This site on a DUF427 domain-containing protein from Actinomycetes asks a binder to fit an uneven surface, made mostly of loops, where nonpolar side chains lie among backbone polar groups and positive charges.

Target sequence: MIRAVWNGAVLAEAPQTIRLEGNDYFPPESLRREHLVDSRTKSICPWKGLAHYYTVSVNGDVNPDAAWYYPRPSPLARRIKNHVAFWNGVRVEGEPEEAPAPPPRRRVTGCRSGASASPAV

Starting minibinder, 63 residues: QPILSKEELEWLYEFYQNVAELNGNSEEIGYYYLYLYIKFPFKDEKDKAKAKAEVEEYIKKKQ

Co-folded model of the target and the binder:
Amino acid sequence: MIRAVWNGAVLAEAPQTIRLEGNDYFPPESLRREHLVDSRTKSICPWKGLAHYYTVSVNGDVNPDAAWYYPRPSPLARRIKNHVAFWNGVRVEGEPEEAPAPPPRRRVTGCRSGASASPAV
Amino acid sequence: QPILSKEELEWLYEFYQNVAELNGNSEEIGYYYLYLYIKFPFKDEKDKAKAKAEVEEYIKKKQ
Repeated sequence: MIRAVWNGAVLAEAPQTIRLEGNDYFPPESLRREHLVDSRTKSICPWKGLAHYYTVSVNGDVNPDAAWYYPRPSPLARRIKNHVAFWNGVRVEGEPEEAPAPPPRRRVTGCRSGASASPAV
Repeated sequence: QPILSKEELEWLYEFYQNVAELNGNSEEIGYYYLYLYIKFPFKDEKDKAKAKAEVEEYIKKKQ
């Protein structure tokens, strides 16, 4: 199991995540939504699309915009649609339960998918 | 033969509109150029111009 942990709580736990640009993207069904609050924050990724955010809330402690996802990703990033990644002190730990297939031999940048050569990224 | 798929054109149209709404103006017109640059970093200017024309034609058709 792979899990995202902050302030003593599990925010997400899944048998596998999608690794992209060094981030673990958790399936939407793996989220512990009691710790996630909708945020109005948006950010622009030129190749993934418009990122939406959650604020993480655990026992009254708040980590603003510590999670992001793409509800309408580009065709290049469609595999991470609605998957959630974490940052800003959220730790991702554990191991996948099944060894994932070897990652496709494609660049993160400039390929059919996985490009990240944006000045903003 | 088209450079951009129908799915890409639909997505770029929505993305451009969302960016324009978010920034409160249309000064973000260049975002589809950034997408093309990332997708086709080594394409020549002729291919980029054709892709730009495909996007512009799609936008006009939607109006």

Initially, the binder's first helix runs from target Pro75 and Arg78 across to Ile44, while its second meets target Pro46, Trp47 and Leu76. All structures and binding outcomes here come from computation, not experiment. Each candidate carries binder mutations and is compared with the template, the best design so far.

## Candidate 1

Changing glutamate 8 to aspartate is computed to be strongly unfavorable. The glutamate, in helix 1, rests on target Pro75, and the shorter acid yields no reliable binding arrangement. That contact alone does not explain so large an effect.

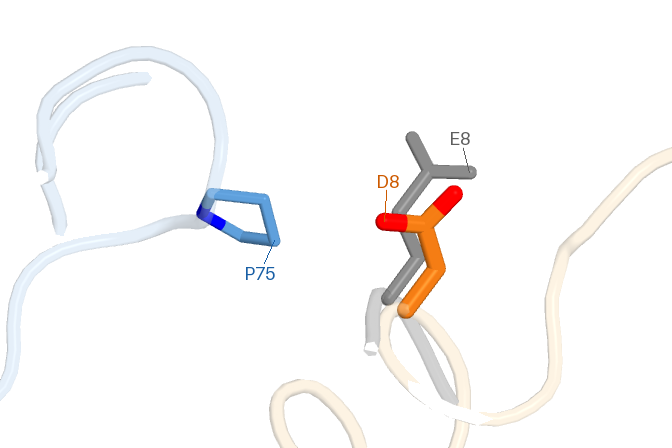
Glutamate 8 to aspartate near target Pro75, with the old side chain gray, the new one orange and the target blue. Here and below, any dashes link polar atoms that lie close in one sampled model; some don't hold up in repeat predictions, and the text doesn't count them.

## Candidate 2

The mutation of proline 41 to leucine is strongly favored by the calculation. The proline, in helix 2, has no lasting target contact, whereas leucine meets target Leu76. The binder shifts, bringing its Tyr33, Leu36 and Tyr37 onto target Ile44, Pro46 and Trp47, respectively, while its Glu8, Tyr31 and Tyr35 lose contacts. Both nonpolar packing and release of proline's backbone constraint may help. This becomes the template.

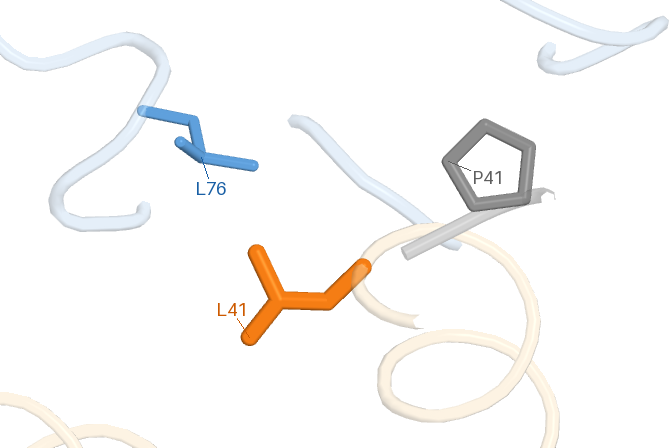
Proline 41 to leucine beside target Leu76, with the old binder overlaid on the new pose.

## Candidate 3

Together, glutamate 7 to aspartate, glutamate 14 to aspartate and valine 19 to proline are strongly disfavored by the calculation. The acids keep their salt bridges to target Arg78 and Arg72, but binder positions 15 and 19 lose target Ile44. Proline, lacking a backbone hydrogen-bond donor, may distort helix 1.

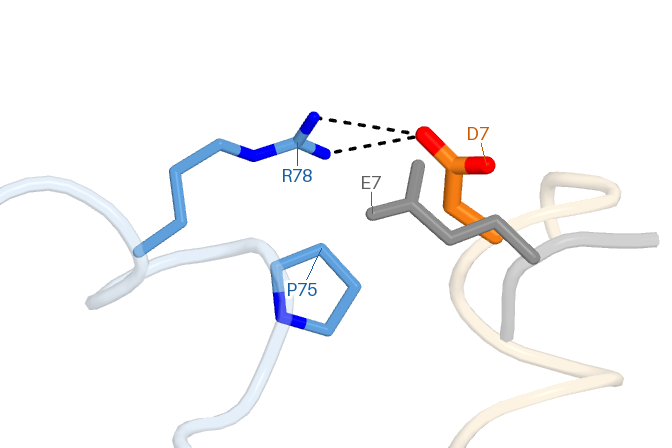
Glutamate 7 to aspartate with target Pro75 and Arg78.

## Candidate 4

Combining glutamine 17 to lysine, glutamate 28 to lysine and phenylalanine 40 to tyrosine is computed to be unfavorable. Ring 40 trades target Leu76 for Arg112, and binder Glu14 loses its salt bridge to target Arg72. Neither lysine makes a stable contact, though added positive charge may suit this basic site poorly.

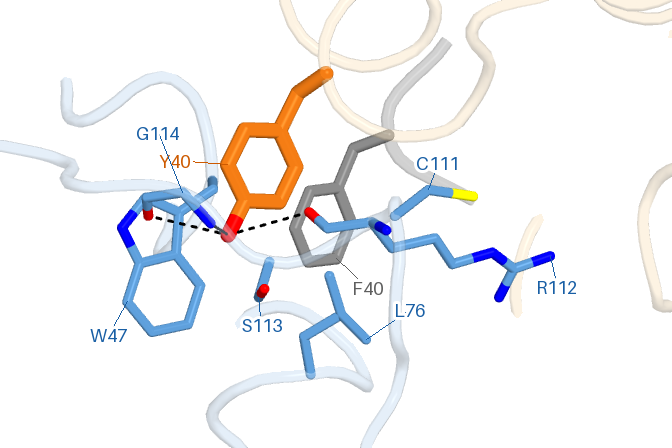
Phenylalanine 40 to tyrosine among target Trp47, Leu76 and Arg112.

## Candidate 5

Glutamate 8 to aspartate, asparagine 18 to aspartate and leucine 36 to glutamate are jointly favored by the calculation. Binder Asp18 stays against target Leu50 and adds a salt bridge to Arg72, a plausible source of the gain. Binder Glu36 loosens the contact with target Pro46, and position 8 still only grazes target Pro75. All three enter the template, including the mutation disfavored in candidate 1.

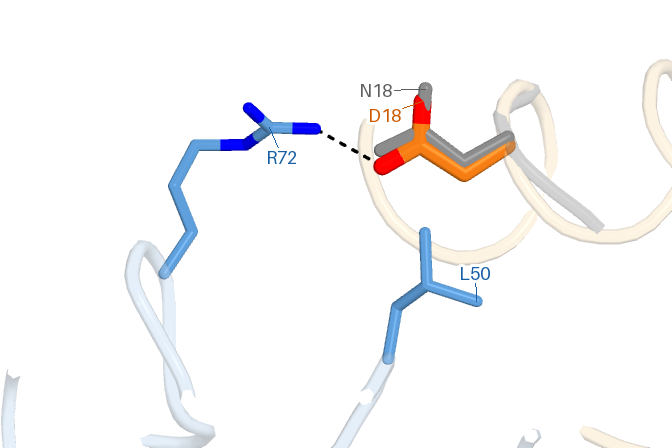
Asparagine 18 to aspartate with target Leu50 and Arg72.

## Candidate 6

The calculation disfavors the combination of aspartate 8 to tyrosine, glutamate 14 to tyrosine and tyrosine 37 to threonine. Binder Tyr37 spans target Trp47, Ser74 and Leu76; threonine instead hydrogen-bonds to the target's Pro46 backbone, and binder Tyr33 and Leu41 lose contacts. These losses probably outweigh binder Tyr8's new packing against target Pro75 and Leu76.

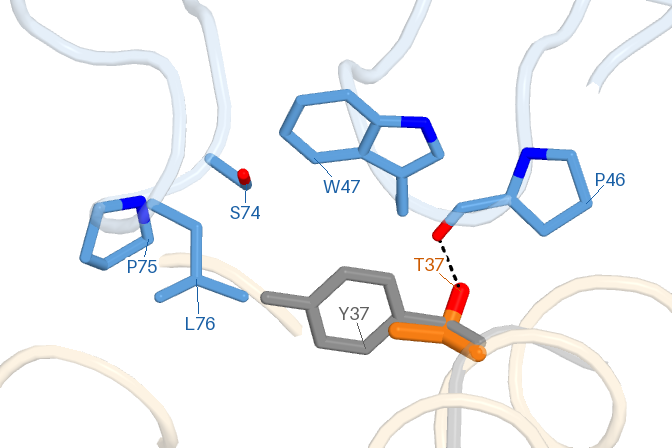
Tyrosine 37 to threonine near target Pro46, Trp47, Ser74 and Leu76.

## Candidate 7

With glutamate 7 to glycine, phenylalanine 15 to tryptophan and phenylalanine 40 to glutamine, the result is computed to be highly unfavorable. No dependable complex emerges. Possible causes include losing the salt bridge to target Arg78, crowding target Ile44 and Gly49, and uncovering target Trp47.

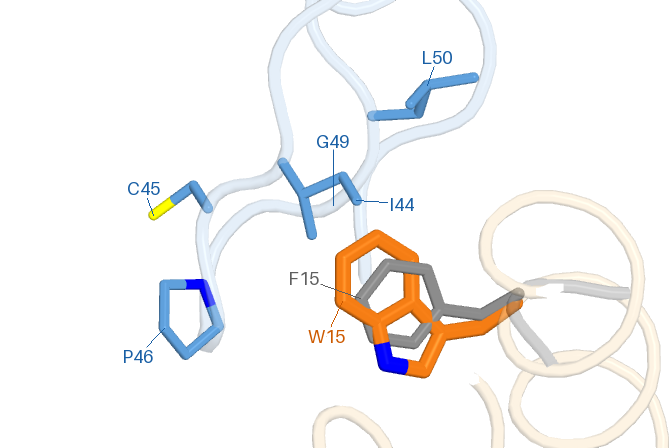
Phenylalanine 15 to tryptophan, overlaid on the template's pose near target Ile44 and Gly49.

## Candidate 8

Aspartate 8 to histidine, phenylalanine 40 to tyrosine and lysine 50 to glutamine are together computed to be neutral. Histidine settles against target Pro75, tyrosine exchanges target Leu76 for Pro46, and binder position 50, in helix 3, remains outside the interface. The template stays.

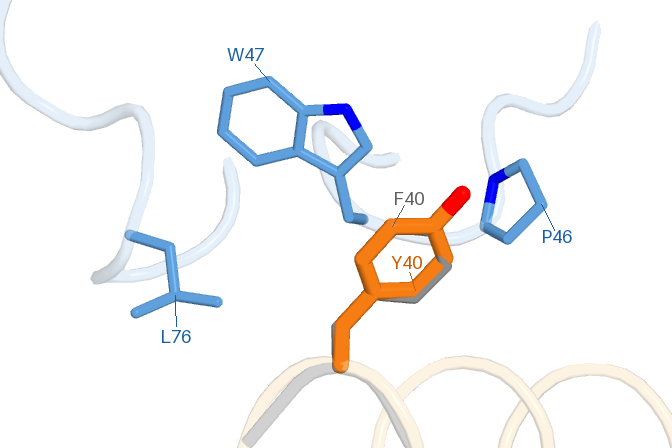
Phenylalanine 40 to tyrosine with target Pro46, Trp47 and Leu76.

## Candidate 9

On its own, phenylalanine 15 to leucine is disfavored by the calculation. The ring covers target Ile44 and Gly49, whereas leucine merely brushes Gly49 and Leu50, and binder Tyr33 loses target Pro46. Glycine leaves its backbone accessible, and a broad, flat ring probably covers it better.

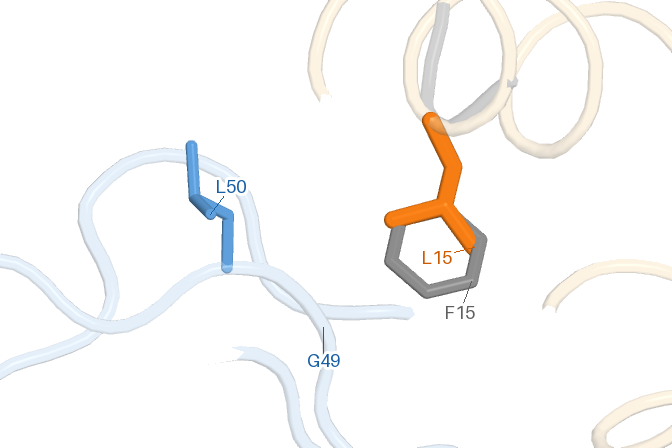
Phenylalanine 15 to leucine near target Gly49 and Leu50, with the old binder superimposed.

## Candidate 10

Mutating tryptophan 11 to threonine is computed to be strongly unfavorable. The tryptophan lies against target Gly49, Pro73, Ser74 and Pro75 and hydrogen-bonds to the backbone of Arg72 and Pro73. With threonine, presumably too small to bridge these two loops, the binder cannot be placed reliably.

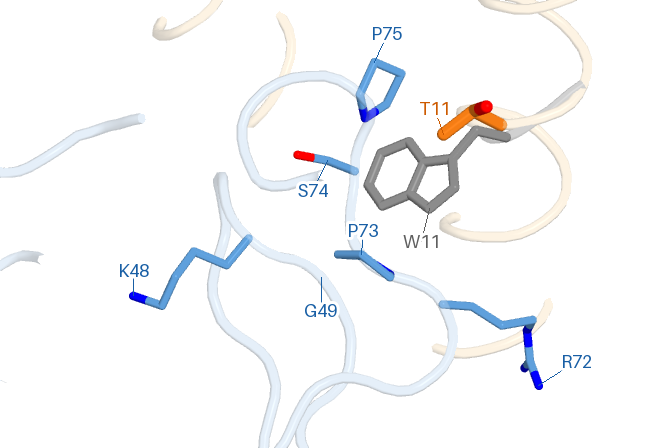
Tryptophan 11 to threonine on the template's pose, near target Gly49 and Arg72 through Pro75.

## Candidate 11

The set of glutamate 7 to leucine, tryptophan 11 to leucine and leucine 41 to isoleucine is heavily disfavored by the calculation. The binder's placement becomes uncertain. Leucine side chains can supply neither the salt bridge to target Arg78 nor tryptophan's hydrogen bonding, which suggests that nonpolar character alone is insufficient here.

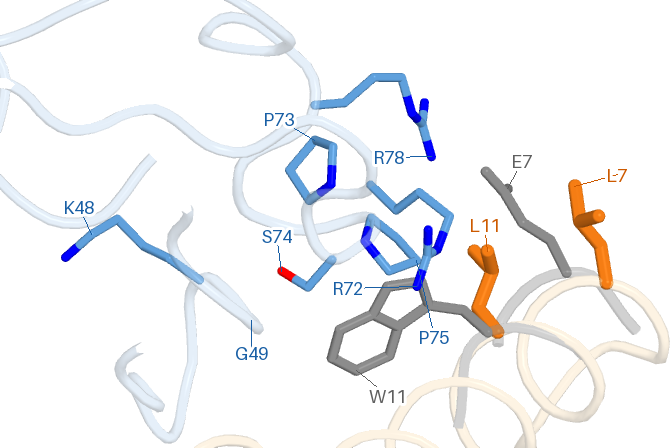
Tryptophan 11 and glutamate 7, each changed to leucine, on the template's pose near target Pro73, Pro75 and Arg78.

## Candidate 12

The calculation is essentially indifferent to changing asparagine 23 to lysine. This loop position moves from skimming target Ile44 to resting against it, and binder Phe40 gains target Pro46. The extra contacts bring no clear predicted benefit, so the template is kept.

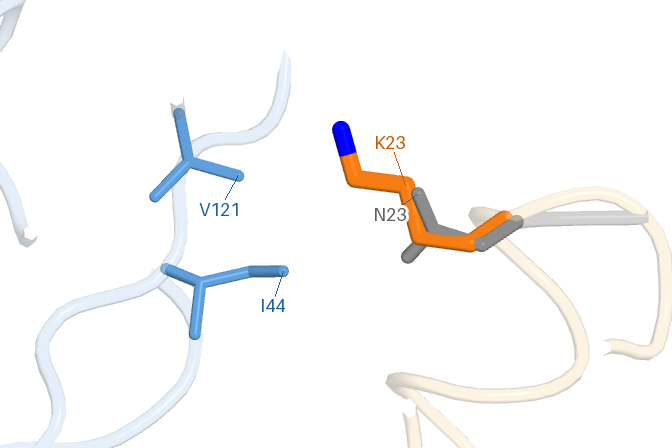
Asparagine 23 to lysine near target Ile44 and Val121, with the old binder superimposed.

## Candidate 13

Glutamate 7 to arginine, phenylalanine 15 to leucine and tyrosine 33 to leucine are computed to be very unfavorable together. No convincing complex is predicted. Arginine may repel target Arg78, while both rings beside target Ile44 disappear; their separate contributions are unresolved.

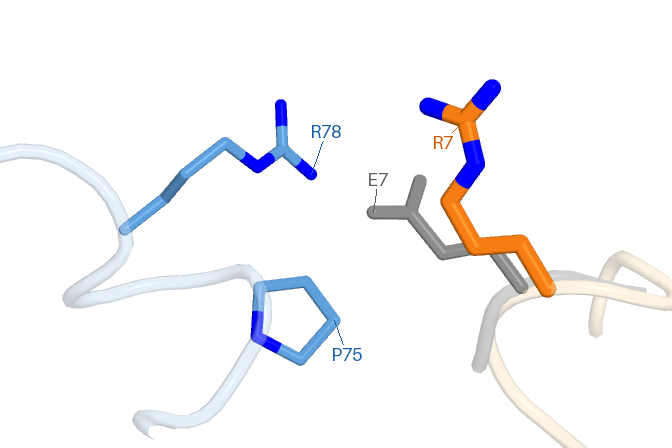
Glutamate 7 to arginine on the template's pose, beside target Pro75 and Arg78.

## Candidate 14

Made alone, phenylalanine 40 to tyrosine is computed to be neutral, leaving the template unchanged. The ring keeps target Trp47 and swaps Leu76 for Pro46, apparently an even trade. This hints that the lysines contributed to candidate 4's setback, although that template differs.

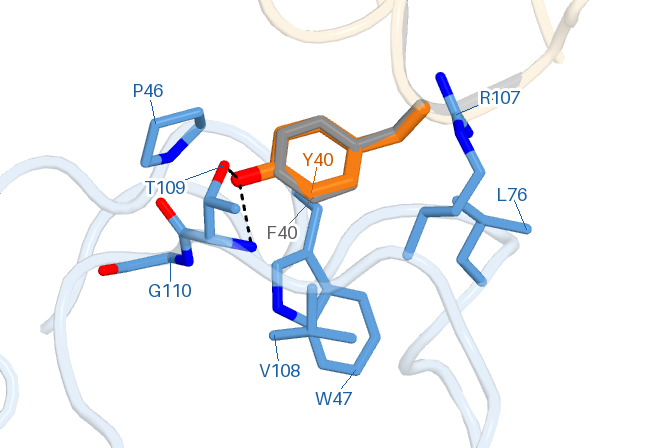
Phenylalanine 40 to tyrosine near target Pro46, Trp47 and Leu76, with the old binder superimposed.

## Candidate 15

A candidate carrying glutamate 7 to phenylalanine, tryptophan 11 to glutamine and phenylalanine 40 to valine is strongly disfavored by the calculation. It finds no trustworthy fit, plausibly because it sacrifices the acid facing target Arg78 and the rings covering target Pro73 and Trp47.

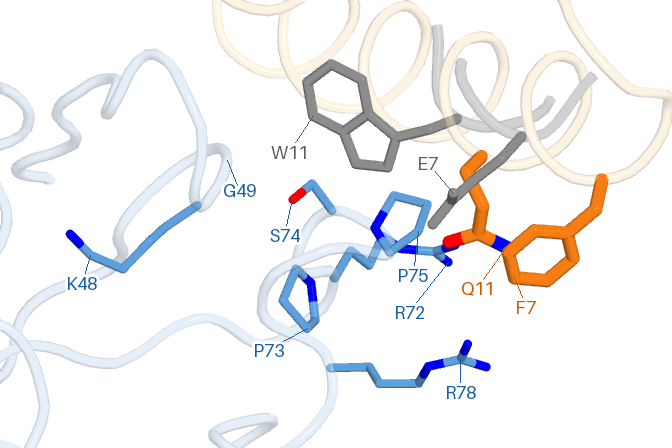
Tryptophan 11 to glutamine and glutamate 7 to phenylalanine, with target Pro73, Pro75 and Arg78.

## Candidate 16

Introducing tyrosine 13 to leucine, leucine 34 to alanine and phenylalanine 40 to tyrosine is computed to be favorable. Ring 40 leaves target Leu76, contacts Pro46, Trp47 and Val108, and hydrogen-bonds to the Thr109 backbone. Binder positions 13 and 34 have no persistent target contact before or after. Since the tyrosine alone is neutral, they may help indirectly, perhaps by adjusting helix packing. All three join the template.

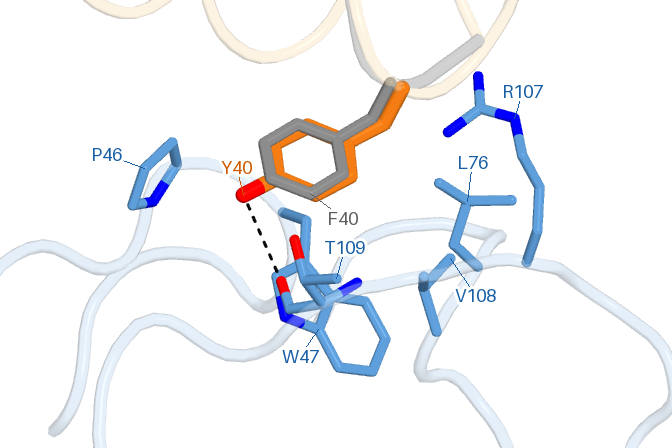
Phenylalanine 40 to tyrosine near target Pro46, Trp47, Val108 and Thr109, with the old binder superimposed.

## Candidate 17

Valine 19 to alanine, leucine 22 to glutamate and lysine 39 to threonine are, as a group, strongly disfavored by the calculation. Binder Val19 and Leu22 cover target Ile44, with Leu22 also touching target Lys42. Shrinking one and charging the other probably spoils that nonpolar cover, and no reliable arrangement remains.

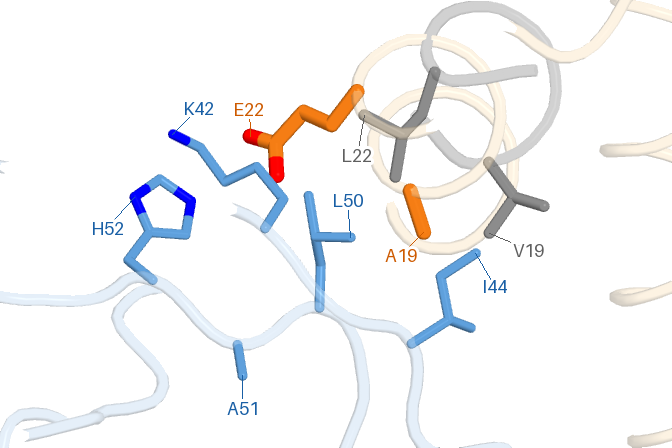
Leucine 22 to glutamate and valine 19 to alanine on the template's pose, near target Lys42 and Ile44.

## Candidate 18

Combining valine 19 to tyrosine, lysine 39 to threonine and tyrosine 40 to threonine is computed to be highly unfavorable. The complex is poorly defined. Binder Tyr19 may crowd target Ile44, while binder Thr40 likely cannot span target Trp47 and Thr109. Binder Lys39 has no stable target contact, but its loss could also matter.

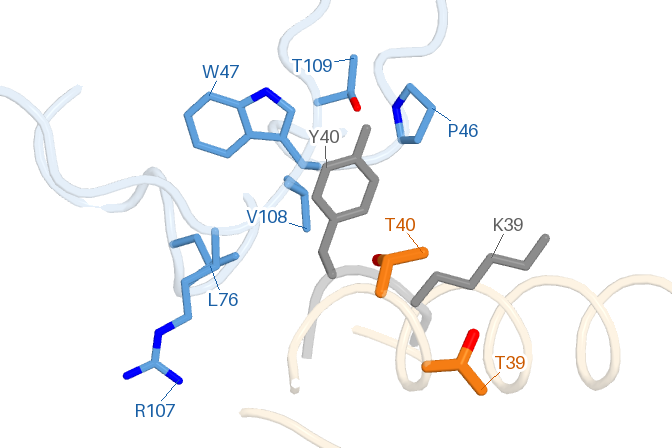
Tyrosine 40 and lysine 39, each changed to threonine, near target Trp47, Val108 and Thr109.

## What this target wants

Candidate 16 is the best design overall, strongly favored over the start and with a confidently predicted interface. It carries the new residues Asp8, Leu13, Asp18, Ala34, Glu36, Tyr40 and Leu41.

Final sequence: QPILSKEDLEWLLEFYQDVAELNGNSEEIGYYYAYEYIKYLFKDEKDKAKAKAEVEEYIKKKQ

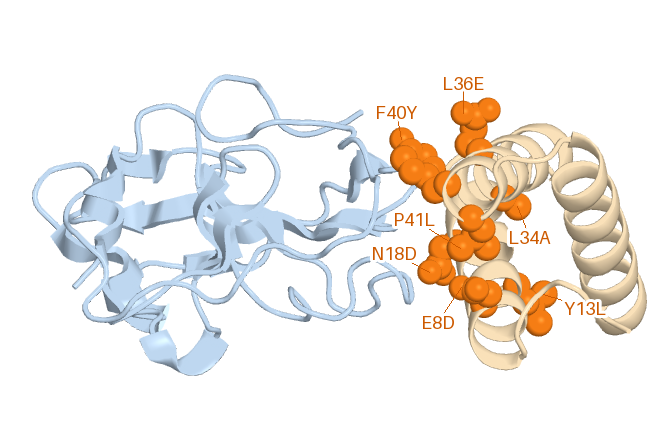
The final complex, with the target pale blue, the binder pale orange and side chains that differ from the start as orange spheres.

On binder helix 1, the predictions favor Trp11 bridging two target loops and Phe15 covering target Ile44 and Gly49. On helix 2, they favor Leu41 against target Leu76. Single mutations support these three choices.

The other preferences are inferred from contacts and grouped mutations. Acids at binder positions 7 and 18 pair with target Arg78 and Arg72, and medium-sized nonpolar residues at 19 and 22 cover target Ile44. Aromatic rings at binder positions 33, 37 and 40 surround target Pro46 and Trp47, with Tyr40 reaching the target's Thr109 backbone in a suitable context.

The predictions argue against shrinking these rings, placing proline within helix 1, or replacing acids with positive residues. They also show that an added contact need not help, and that a mutation's effect can depend on the sequence around it.